Mutations in a minibinder against a Salmonella prophage tail fiber protein

A phenylalanine on a target helix stands out in this site, lying among aliphatic side chains with acidic residues nearby. The target was the prophage tail fiber N-terminal domain-containing protein from Salmonella enterica, and the binder had 67 residues in two helices. All structures and outcomes here were computed, and remain plausible predictions untested by experiment.

Target sequence: MPVVISGVLKDGTGKPVQGCTVTLTARKNTATVIVNTVASENPDEAGRYSMNMEPGRYSVSLFTEGYPPSRVGDITVYEDSLPGTLNDFLGAVSEDDVRPDALKRFEDMVAEVARQTDEASRNATAAGQASGKAQTSANQAAESATAAANVAGAAAASATQAASSAASAESSAGTATT

Starting binder: SIAQILIKLGFLIEIAERIIRYLRRMLRRIRRRRRRGGHGDDDERRILELIERYERALERAAAIAAR

In silico complex, binder last:
Amino acid sequence: MPVVISGVLKDGTGKPVQGCTVTLTARKNTATVIVNTVASENPDEAGRYSMNMEPGRYSVSLFTEGYPPSRVGDITVYEDSLPGTLNDFLGAVSEDDVRPDALKRFEDMVAEVARQTDEASRNATAAGQASGKAQTSANQAAESATAAANVAGAAAASATQAASSAASAESSAGTATT
Amino acid sequence: SIAQILIKLGFLIEIAERIIRYLRRMLRRIRRRRRRGGHGDDDERRILELIERYERALERAAAIAAR
């Protein structure tokens, strides 16, 4: 009988994550189960998943459109497995999981996540610095535009004053000739 | 993807917590056997080392999550 695996897909802080697809690939015959997480404005529904699994051993991967699949681990489903979350199955511990090579693989996965996080942080910092430079340049351009407008205004005022003075001089010269 | 990184981090944290709990249960069983006159010094030492390594990995993952 199929075993139900269901729950809410969450990040390391416990927040639901939507917009990801979970792919389970049977190791014996490469049969693939594809499960989409629910995308919803309702917080109670966001990130939910549910799947019915036949007994077997599966490789679990995450897929987000536009990015390569990311492997998260393996699960084993037994005929007598109880229903549970994907975390329950990924976290099921056996004698094999405490061998030195399994520990080494786990440590390597944590190191890989650390590297990916550092790279993302560096990219975010670089983007922030570029944005800051762009804002500074925009502010300087606005200041220059304001300065240019002020100079133009002053020049227009001077031209107006000169025209008024000339008109007054013309009138005074015309009045004097009578 | 940031979403993929965050989800993997969540799984790694929970997996580490479960493995540590399992290892601590094994440690209690080994200590009970030793009190009853069984052998187990090397087994206890190995389990304690595994716990320490998984705890370090968990701490690293938790530090990443806090950033």
């Amino acid at each position: 009988m199929p075993v139900v695996i269901s729950g809410v897909l969450k990040d390391g802080t416990g927040k639901p994550v939507q917009g990801c697809t979970v792919t389970l690939t049977a190791r014996k015959n490469t049969a693939t189960v594809i499960v989409n997480t629910v995308a919803s404005e309702n917080p109670d529904e966001a990130g939910r998943y549910s799947m019915n699994m036949e007994p077997g051993r599966y490789s679990v991967s995450l897929f987000t459109e536009g990015y390569p699949p990311s492997r998260v681990g393996d699960i084993t489903v037994y005929e007598d497995s109880l229903p549970g979350t994907l975390n329950d199955f990924l976290g099921a511990v056996s004698e094999d999981d405490v061998r030195p090579d399994a520990l080494k693989r786990f440590e390597d996965m944590v190191a890989e996540v650390a590297r990916q996080t550092d790279e993302a942080s560096r990219n975010a910092t670089a983007a922030g610095q570029a944005s800051g430079k762009a804002q500074t340049s925009a502010n300087q351009a606005a200041e220059s535009a304001t300065a240019a407008a002020n100079v133009a205004g002053a020049a227009a005022a001077s031209a107006t004053q000169a025209a008024s003075s000339a008109a007054s001089a013309e009138s005074s010269a015309g009045t004097a000739t009578t | 993807s940031i979403a993929q990184i965050l989800i993997k981090l969540g799984f790694l944290i929970e997996i580490a917590e479960r493995i540590i709990r399992y290892l601590r249960r094994m440690l209690r069983r080994i200590r009970r056997r030793r009190r009853r006159g069984g052998h187990g010094d090397d087994d206890e030492r190995r389990i304690l080392e595994l716990i320490e390594r998984y705890e370090r990995a968990l701490e690293r993952a938790a530090a990443i999550a806090a950033r």

The phenylalanine is target Phe106, which both binder helices initially touched. Every mutation was made in the binder, and each mutant was built from and compared with the running best, at first the starting design.

(1) I15V, R18I and A57V together ranked worse. Before mutation, Ile15 in helix 1 and Ala57 in helix 2 had touched target Phe106, and Arg18 had formed a salt bridge with target Asp88. The mutant could not be placed reliably, so its contacts were unknown. Isoleucine cannot pair with a carboxylate, which may have contributed.

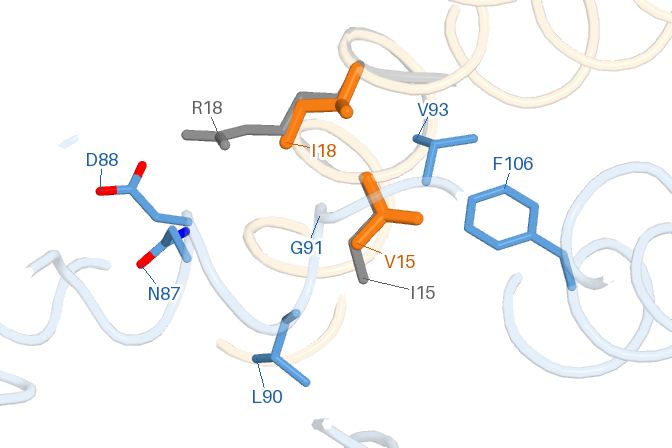
R18I and I15V laid onto the earlier pose near target Asp88, Leu90 and Phe106, with old side chains gray, new ones orange and target residues blue. In every panel, a dashed line is a polar contact in that particular model; some don't hold up in repeat predictions, and the text doesn't count them.

(2) With Y54N, A57E and R67P, predicted binding was weaker. Binder Tyr54 had rested against target Leu103 and Phe106 and hydrogen-bonded to the Asp97 backbone, while the terminal Arg67 had paired with target Asp118. No dependable pose emerged. Losing a ring and a salt bridge while putting an acid beside Phe106 were all plausible costs.

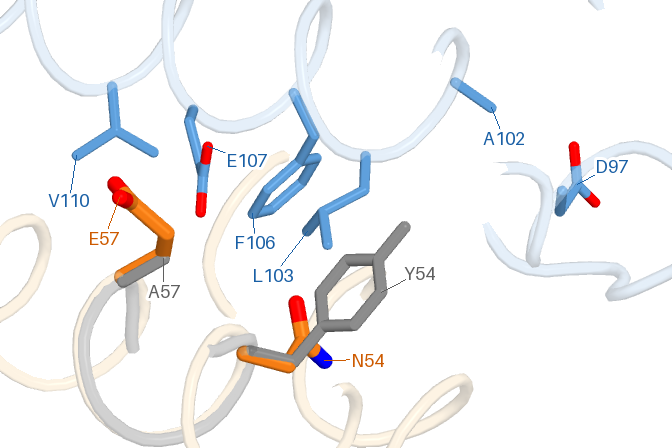
Y54N and A57E laid onto the earlier pose near target Asp97, Leu103 and Phe106.

(3) The mutant with K8V, Y22R and A61E came out far behind in the prediction. In helix 1, Lys8 had hydrogen-bonded to target Ser70, a bond valine cannot make, and Tyr22 had covered target Val93 and Val98. Binder Ala61 had only grazed target Val110. The new pose was uncertain, but two charges near valines probably suited the surface poorly.

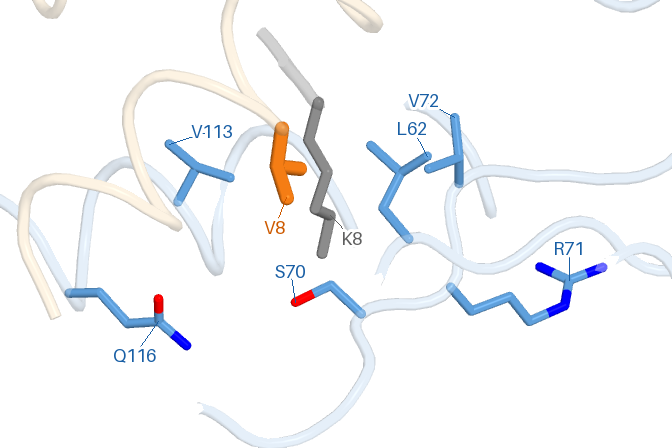
K8V with target Ser70, Val113 and Gln116.

(4) I2V, F11L and I64W ranked far worse. Phe11 in helix 1 had occupied a largely hydrophobic pocket of target Leu9, Val72, Leu86, Asn87 and Leu90. Binder Ile64 had lain against target Ala114 and Thr117, and Ile2 had made little contact. Without a trustworthy pose, an underfilled pocket or crowding by tryptophan could only be inferred.

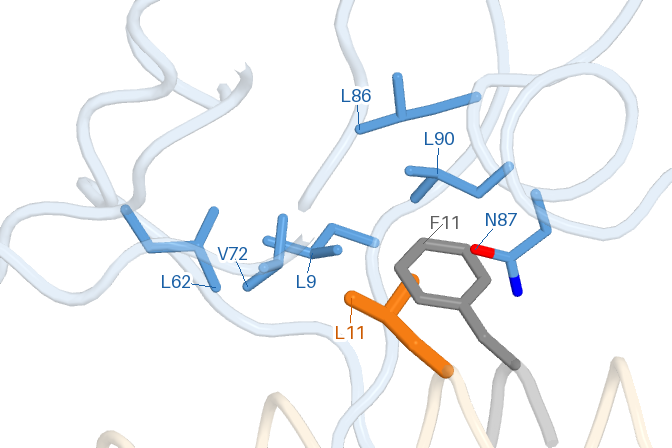
F11L among target Leu9, Val72, Leu86 and Leu90.

(5) Predicted binding was weaker for F11M, Y54M and I64A, and the binder's position was again unresolved. Flexible methionines replaced the rings that had met target Leu86 and Phe106, and alanine offered less surface to target Ala114 and Thr117. Hydrophobicity alone may not have made up for lost shape and size.

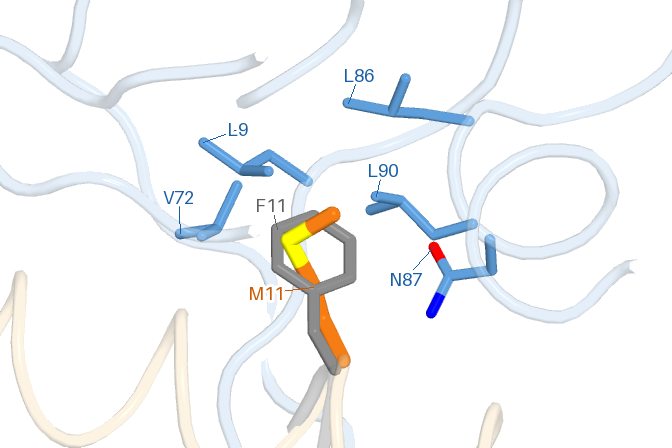
F11M laid onto the earlier pose near target Val72, Leu86 and Leu90.

(6) Combining Q4K, L9F and R18Y left the mutant far behind in the prediction. Binder Gln4 had hydrogen-bonded to the backbone of target Leu62 and Pro68, and binder Leu9 had touched target Val113. The model settled on no clear arrangement. Losing the glutamine amide, adding bulk or removing the salt bridge to target Asp88 could each have mattered.

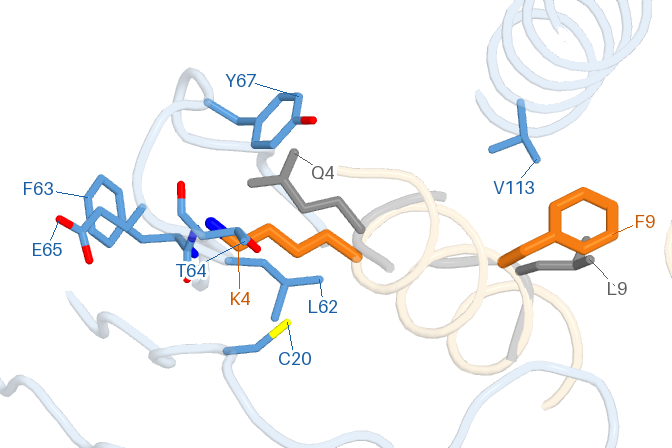
Q4K and L9F laid onto the earlier pose near target Leu62, Thr64 and Val113.

(7) L6Q, E14D and I19K ranked better, and this mutant became the running best. In helix 1, Gln6 added a hydrogen bond to the backbone of target Gly12, and Asp14 preserved the bond to target Asn87. Binder Lys19 traded isoleucine's contact with target Val93 for a salt bridge to Asp97 and a hydrogen bond to the Ala92 backbone. These polar links probably outweighed losses elsewhere, including the bond from binder Tyr54 to target Asp97.

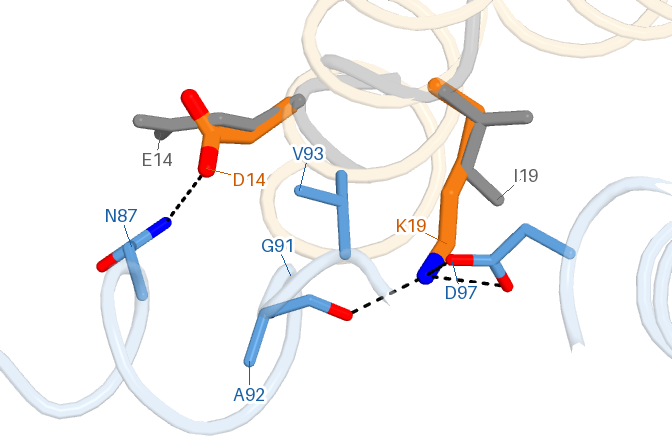
I19K and E14D with target Asn87, Ala92 and Asp97.

(8) With I2R, M26V and L50M, predicted binding was much stronger, and all three were carried forward. Binder Arg2 had no persistent partner. Val26 in helix 1 still touched target Val98, and Met50 in helix 2 met target Val98 and Leu103 as leucine had. Binder Leu23 regained contact with Val98, and binder Arg46 bonded to its backbone. A snugger fit there may have helped, though the contacts did not fully explain so large a gain.

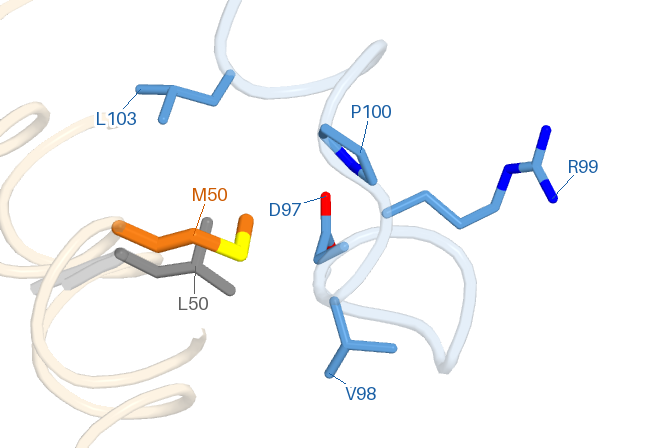
L50M with target Val98, Pro100 and Leu103.

(9) S1N, I7Y and L12M came out far behind in the prediction. Ile7 in helix 1 had touched target Leu9, Val17, Cys20 and Leu62, whereas tyrosine reached only Val17. Binder Asn1 stayed against target Tyr67, and binder Met12 kept leucine's partners and added target Val113. A poorly fitting ring at position 7 seemed the likeliest cause, especially as nearby Gln4 lost its bond to target Leu62.

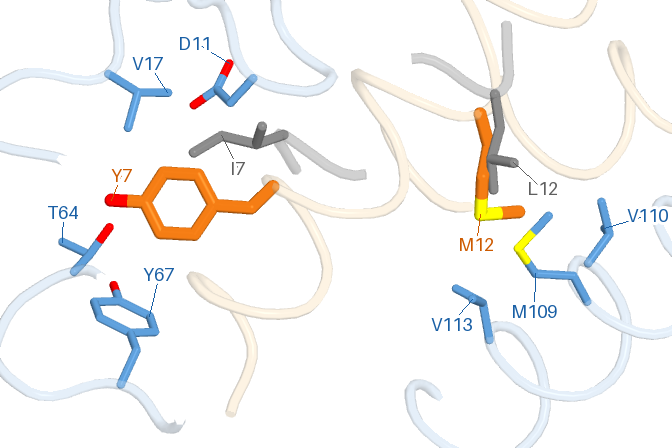
I7Y and L12M with target Val17, Met109 and Val113.

(10) The combination of I7Q, L12A and R53H ranked far worse. Binder Gln7 retained only target Val17 and Leu62, and binder Ala12 touched target Phe106 but no longer Met109 or Val110. In helix 2, His53 made a hydrogen bond to target Glu107 in place of a salt bridge. Thinner packing on two hydrophobic patches probably contributed.

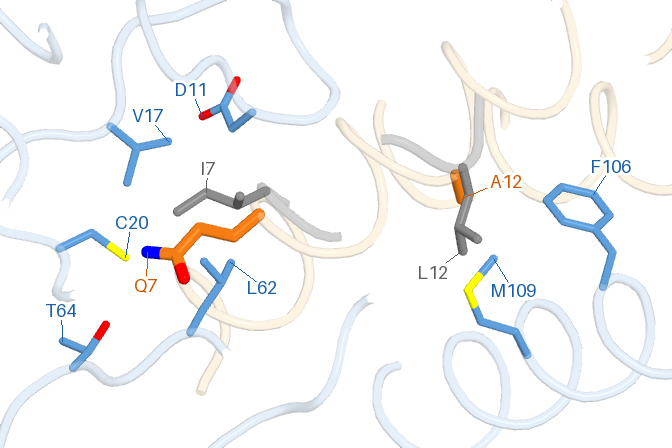
I7Q and L12A with target Val17, Leu62, Phe106 and Met109.

(11) For A3V, Q6T and I15E, predicted binding was much weaker. Binder Ala3 had lacked a steady partner, Gln6 had bonded to target Gly12, and Ile15 had lain against target Leu90 and Phe106. No reliable complex was obtained. Burying a carboxylate at position 15 would be costly, and two added beta-branched residues may have destabilized helix 1.

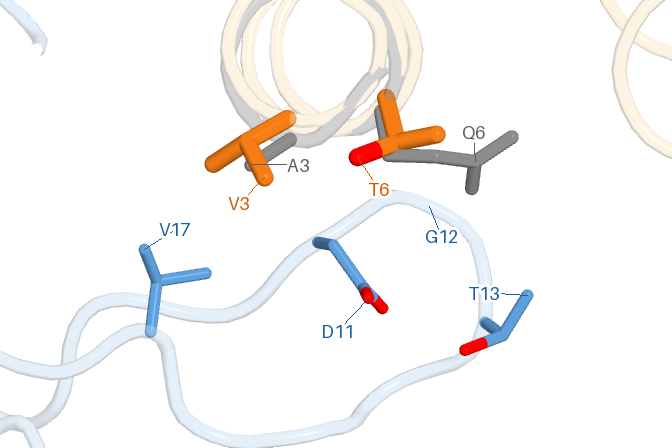
Q6T and A3V near target Asp11, Gly12 and Thr13.

(12) Q4M, F11A and R46Y ranked far worse. Binder Ala11 only brushed target Asn87, vacating the pocket phenylalanine had filled. Binder Met4 lay against target Leu62, Phe63 and Ser70 without glutamine's hydrogen bonds, while Tyr46 in helix 2 kept a bond to the target Val98 backbone. The empty pocket and missing amide were the most plausible causes.

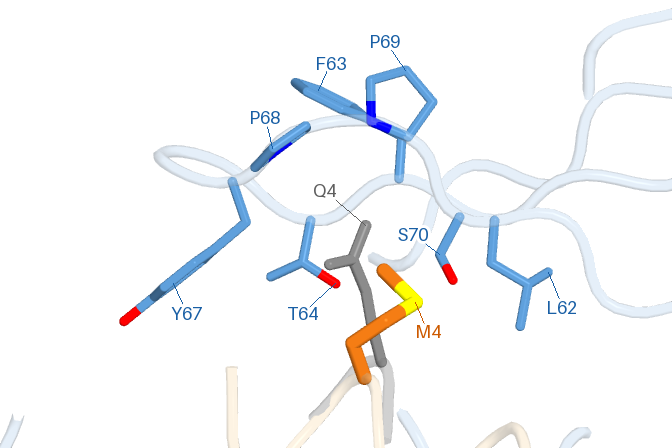
Q4M with target Leu62, Phe63, Pro68 and Ser70.

(13) The mutant carrying Y22F, R56Q and I64L came out ahead in the prediction and replaced the running best. Binder Phe22 gave up a hydrogen bond to the target Ser94 backbone but extended its packing to Glu95 and Val98. Binder Leu64 kept isoleucine's partners, and position 56 remained without steady contact. Binder Lys8 gained a hydrogen bond to target Gln116, and binder Arg29 a salt bridge to target Glu95. Broader coverage of this stretch may have helped, though no mutation was tested alone.

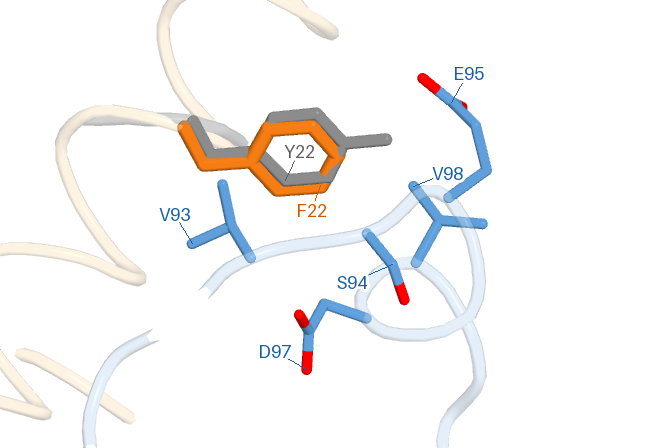
Y22F with target Val93, Ser94, Glu95 and Val98.

(14) Predicted binding was much weaker with L23H, M50L and R53L. Binder Leu53 still touched target Leu103 but could not pair with Glu107, and binder Leu50 kept methionine's partners. His23 in helix 1 added contact with target Asp97, while binder Phe22 lost target Glu95 and Asp97, and binder Lys19 lost its bond to target Ala92. The missing salt bridge and disturbed neighbors may both have counted.

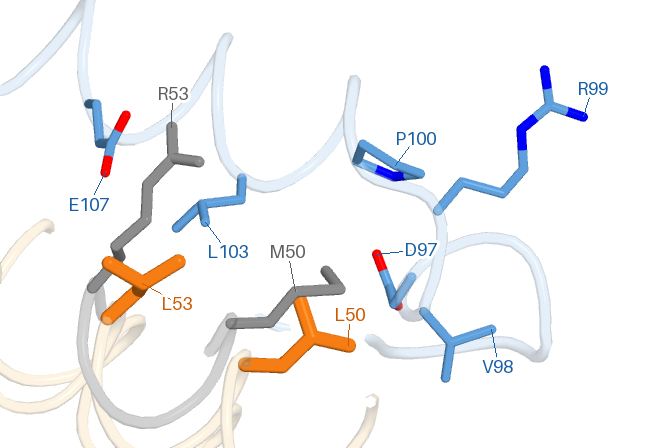
M50L and R53L with target Val98, Leu103 and Glu107.

(15) Q4M, L12I and K19R, taken together, ranked far worse. Binder Met4 could not hydrogen-bond to the target Pro68 backbone, and binder Ile12 lost target Val110. Binder Arg19 kept the salt bridge to target Asp97 but not the bond to Ala92. Even these modest substitutions removed specific contacts, suggesting that side-chain shape mattered alongside charge and hydrophobicity.

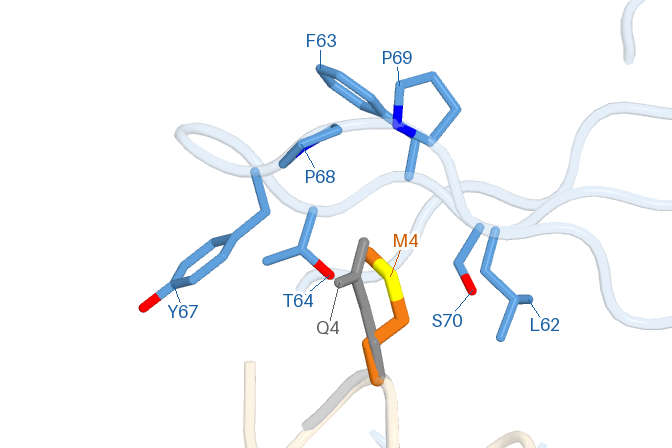
Q4M with target Leu62, Thr64, Pro68 and Ser70.

(16) With I15M, D41T and A57L, predicted binding was about the same, and the running best was retained. Binder Met15 kept target Phe106 but lost Leu90, and position 41 stayed off the interface. Leu57 in helix 2 reached beyond Phe106 to target Glu107 and Val110. That extra packing may have offset losses, which included the bond from binder Lys19 to target Ala92.

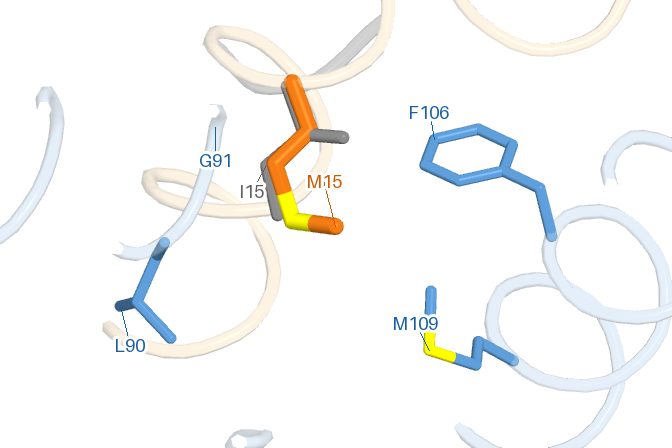
I15M with target Leu90, Phe106 and Met109.

(17) G10Q, I15P and A61T fell far behind in the prediction. Binder Gln10 and Thr61, like their predecessors, made only glancing contact. Binder Pro15 lost target Phe106, and binder Gln6 lost its backbone hydrogen bond to target Gly12. Proline lacks the amide hydrogen that a helix needs, so it probably distorted helix 1.

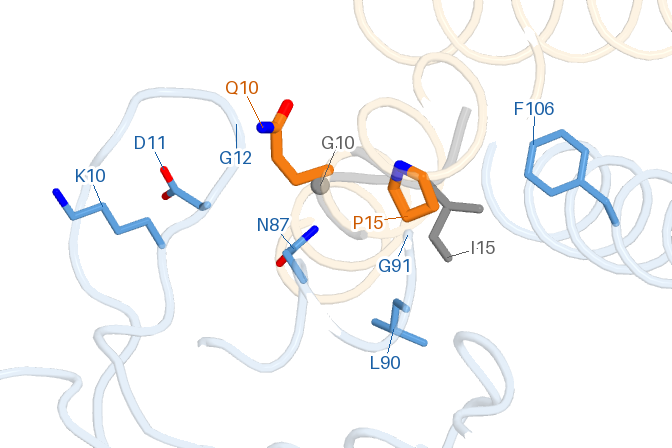
I15P and G10Q with target Gly12, Leu90 and Phe106.

(18) I15Q, F22L and A61L ranked about level with the running best and were not kept. Binder Gln15 touched target Leu90 and Phe106 as isoleucine had, so a neutral polar residue appeared tolerable there. Binder Leu22 retained only target Val93 and Val98, while Leu61 in helix 2 gained packing against target Phe106 and Val110. These changes may have balanced out.

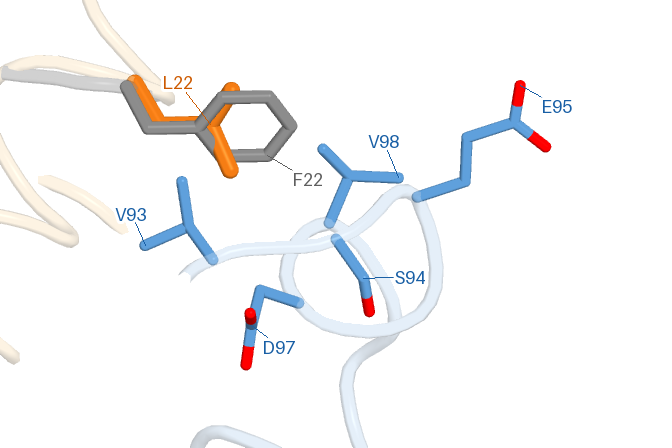
F22L with target Val93, Glu95 and Val98.

Mutant 13 was the best design overall. It combined L6Q, E14D, I19K, I2R, M26V, L50M, Y22F, R56Q and I64L, ranked far better than the start, and had a confidently predicted interface.

Final binder: SRAQIQIKLGFLIDIAERKIRFLRRVLRRIRRRRRRGGHGDDDERRILEMIERYEQALERAAALAAR

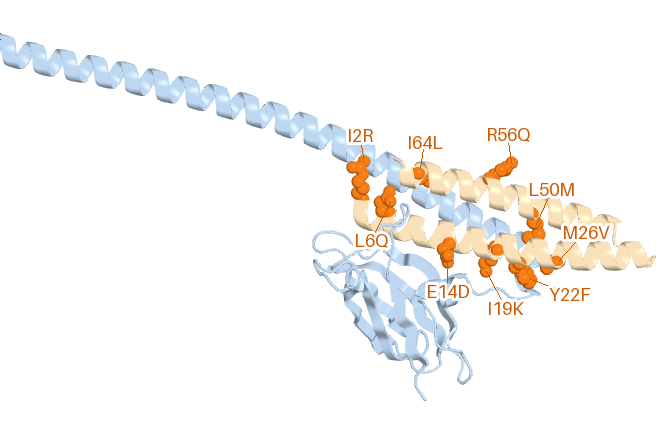
The final complex, with the target pale blue, the binder pale orange and side chains that differ from the start as orange spheres.

Because mutations came in groups, preferences at single positions remain inferences. The predictions favored a hydrophobic core along helix 1: binder Ile7 against target Val17 and Leu62, Phe11 in the pocket by target Leu86 and Leu90, and Leu12 against target Phe106, Met109 and Val110. Binder Phe22, Leu23, Val26 and Met50 surrounded target Val98, with Tyr54 covering target Phe106 and Leu64 meeting target Ala114. Binder position 15 accepted isoleucine, methionine or glutamine, and positions 57 and 61 had room for leucine.

Around this core, the predictions favored binder Gln4 and Gln6 along the target backbone, Lys8 near target Ser70 and Gln116, and Asp14 at target Asn87. They also favored basic side chains facing the target's acids: Arg18 to Asp88, Lys19 to Asp97, Arg29 to Glu95, Arg53 to Glu107 and Arg67 to Asp118. They argued against shrinking binder Phe11, replacing Ile7, Leu12 or Gln4, removing those salt bridges, placing acids near target Phe106, and putting proline within helix 1.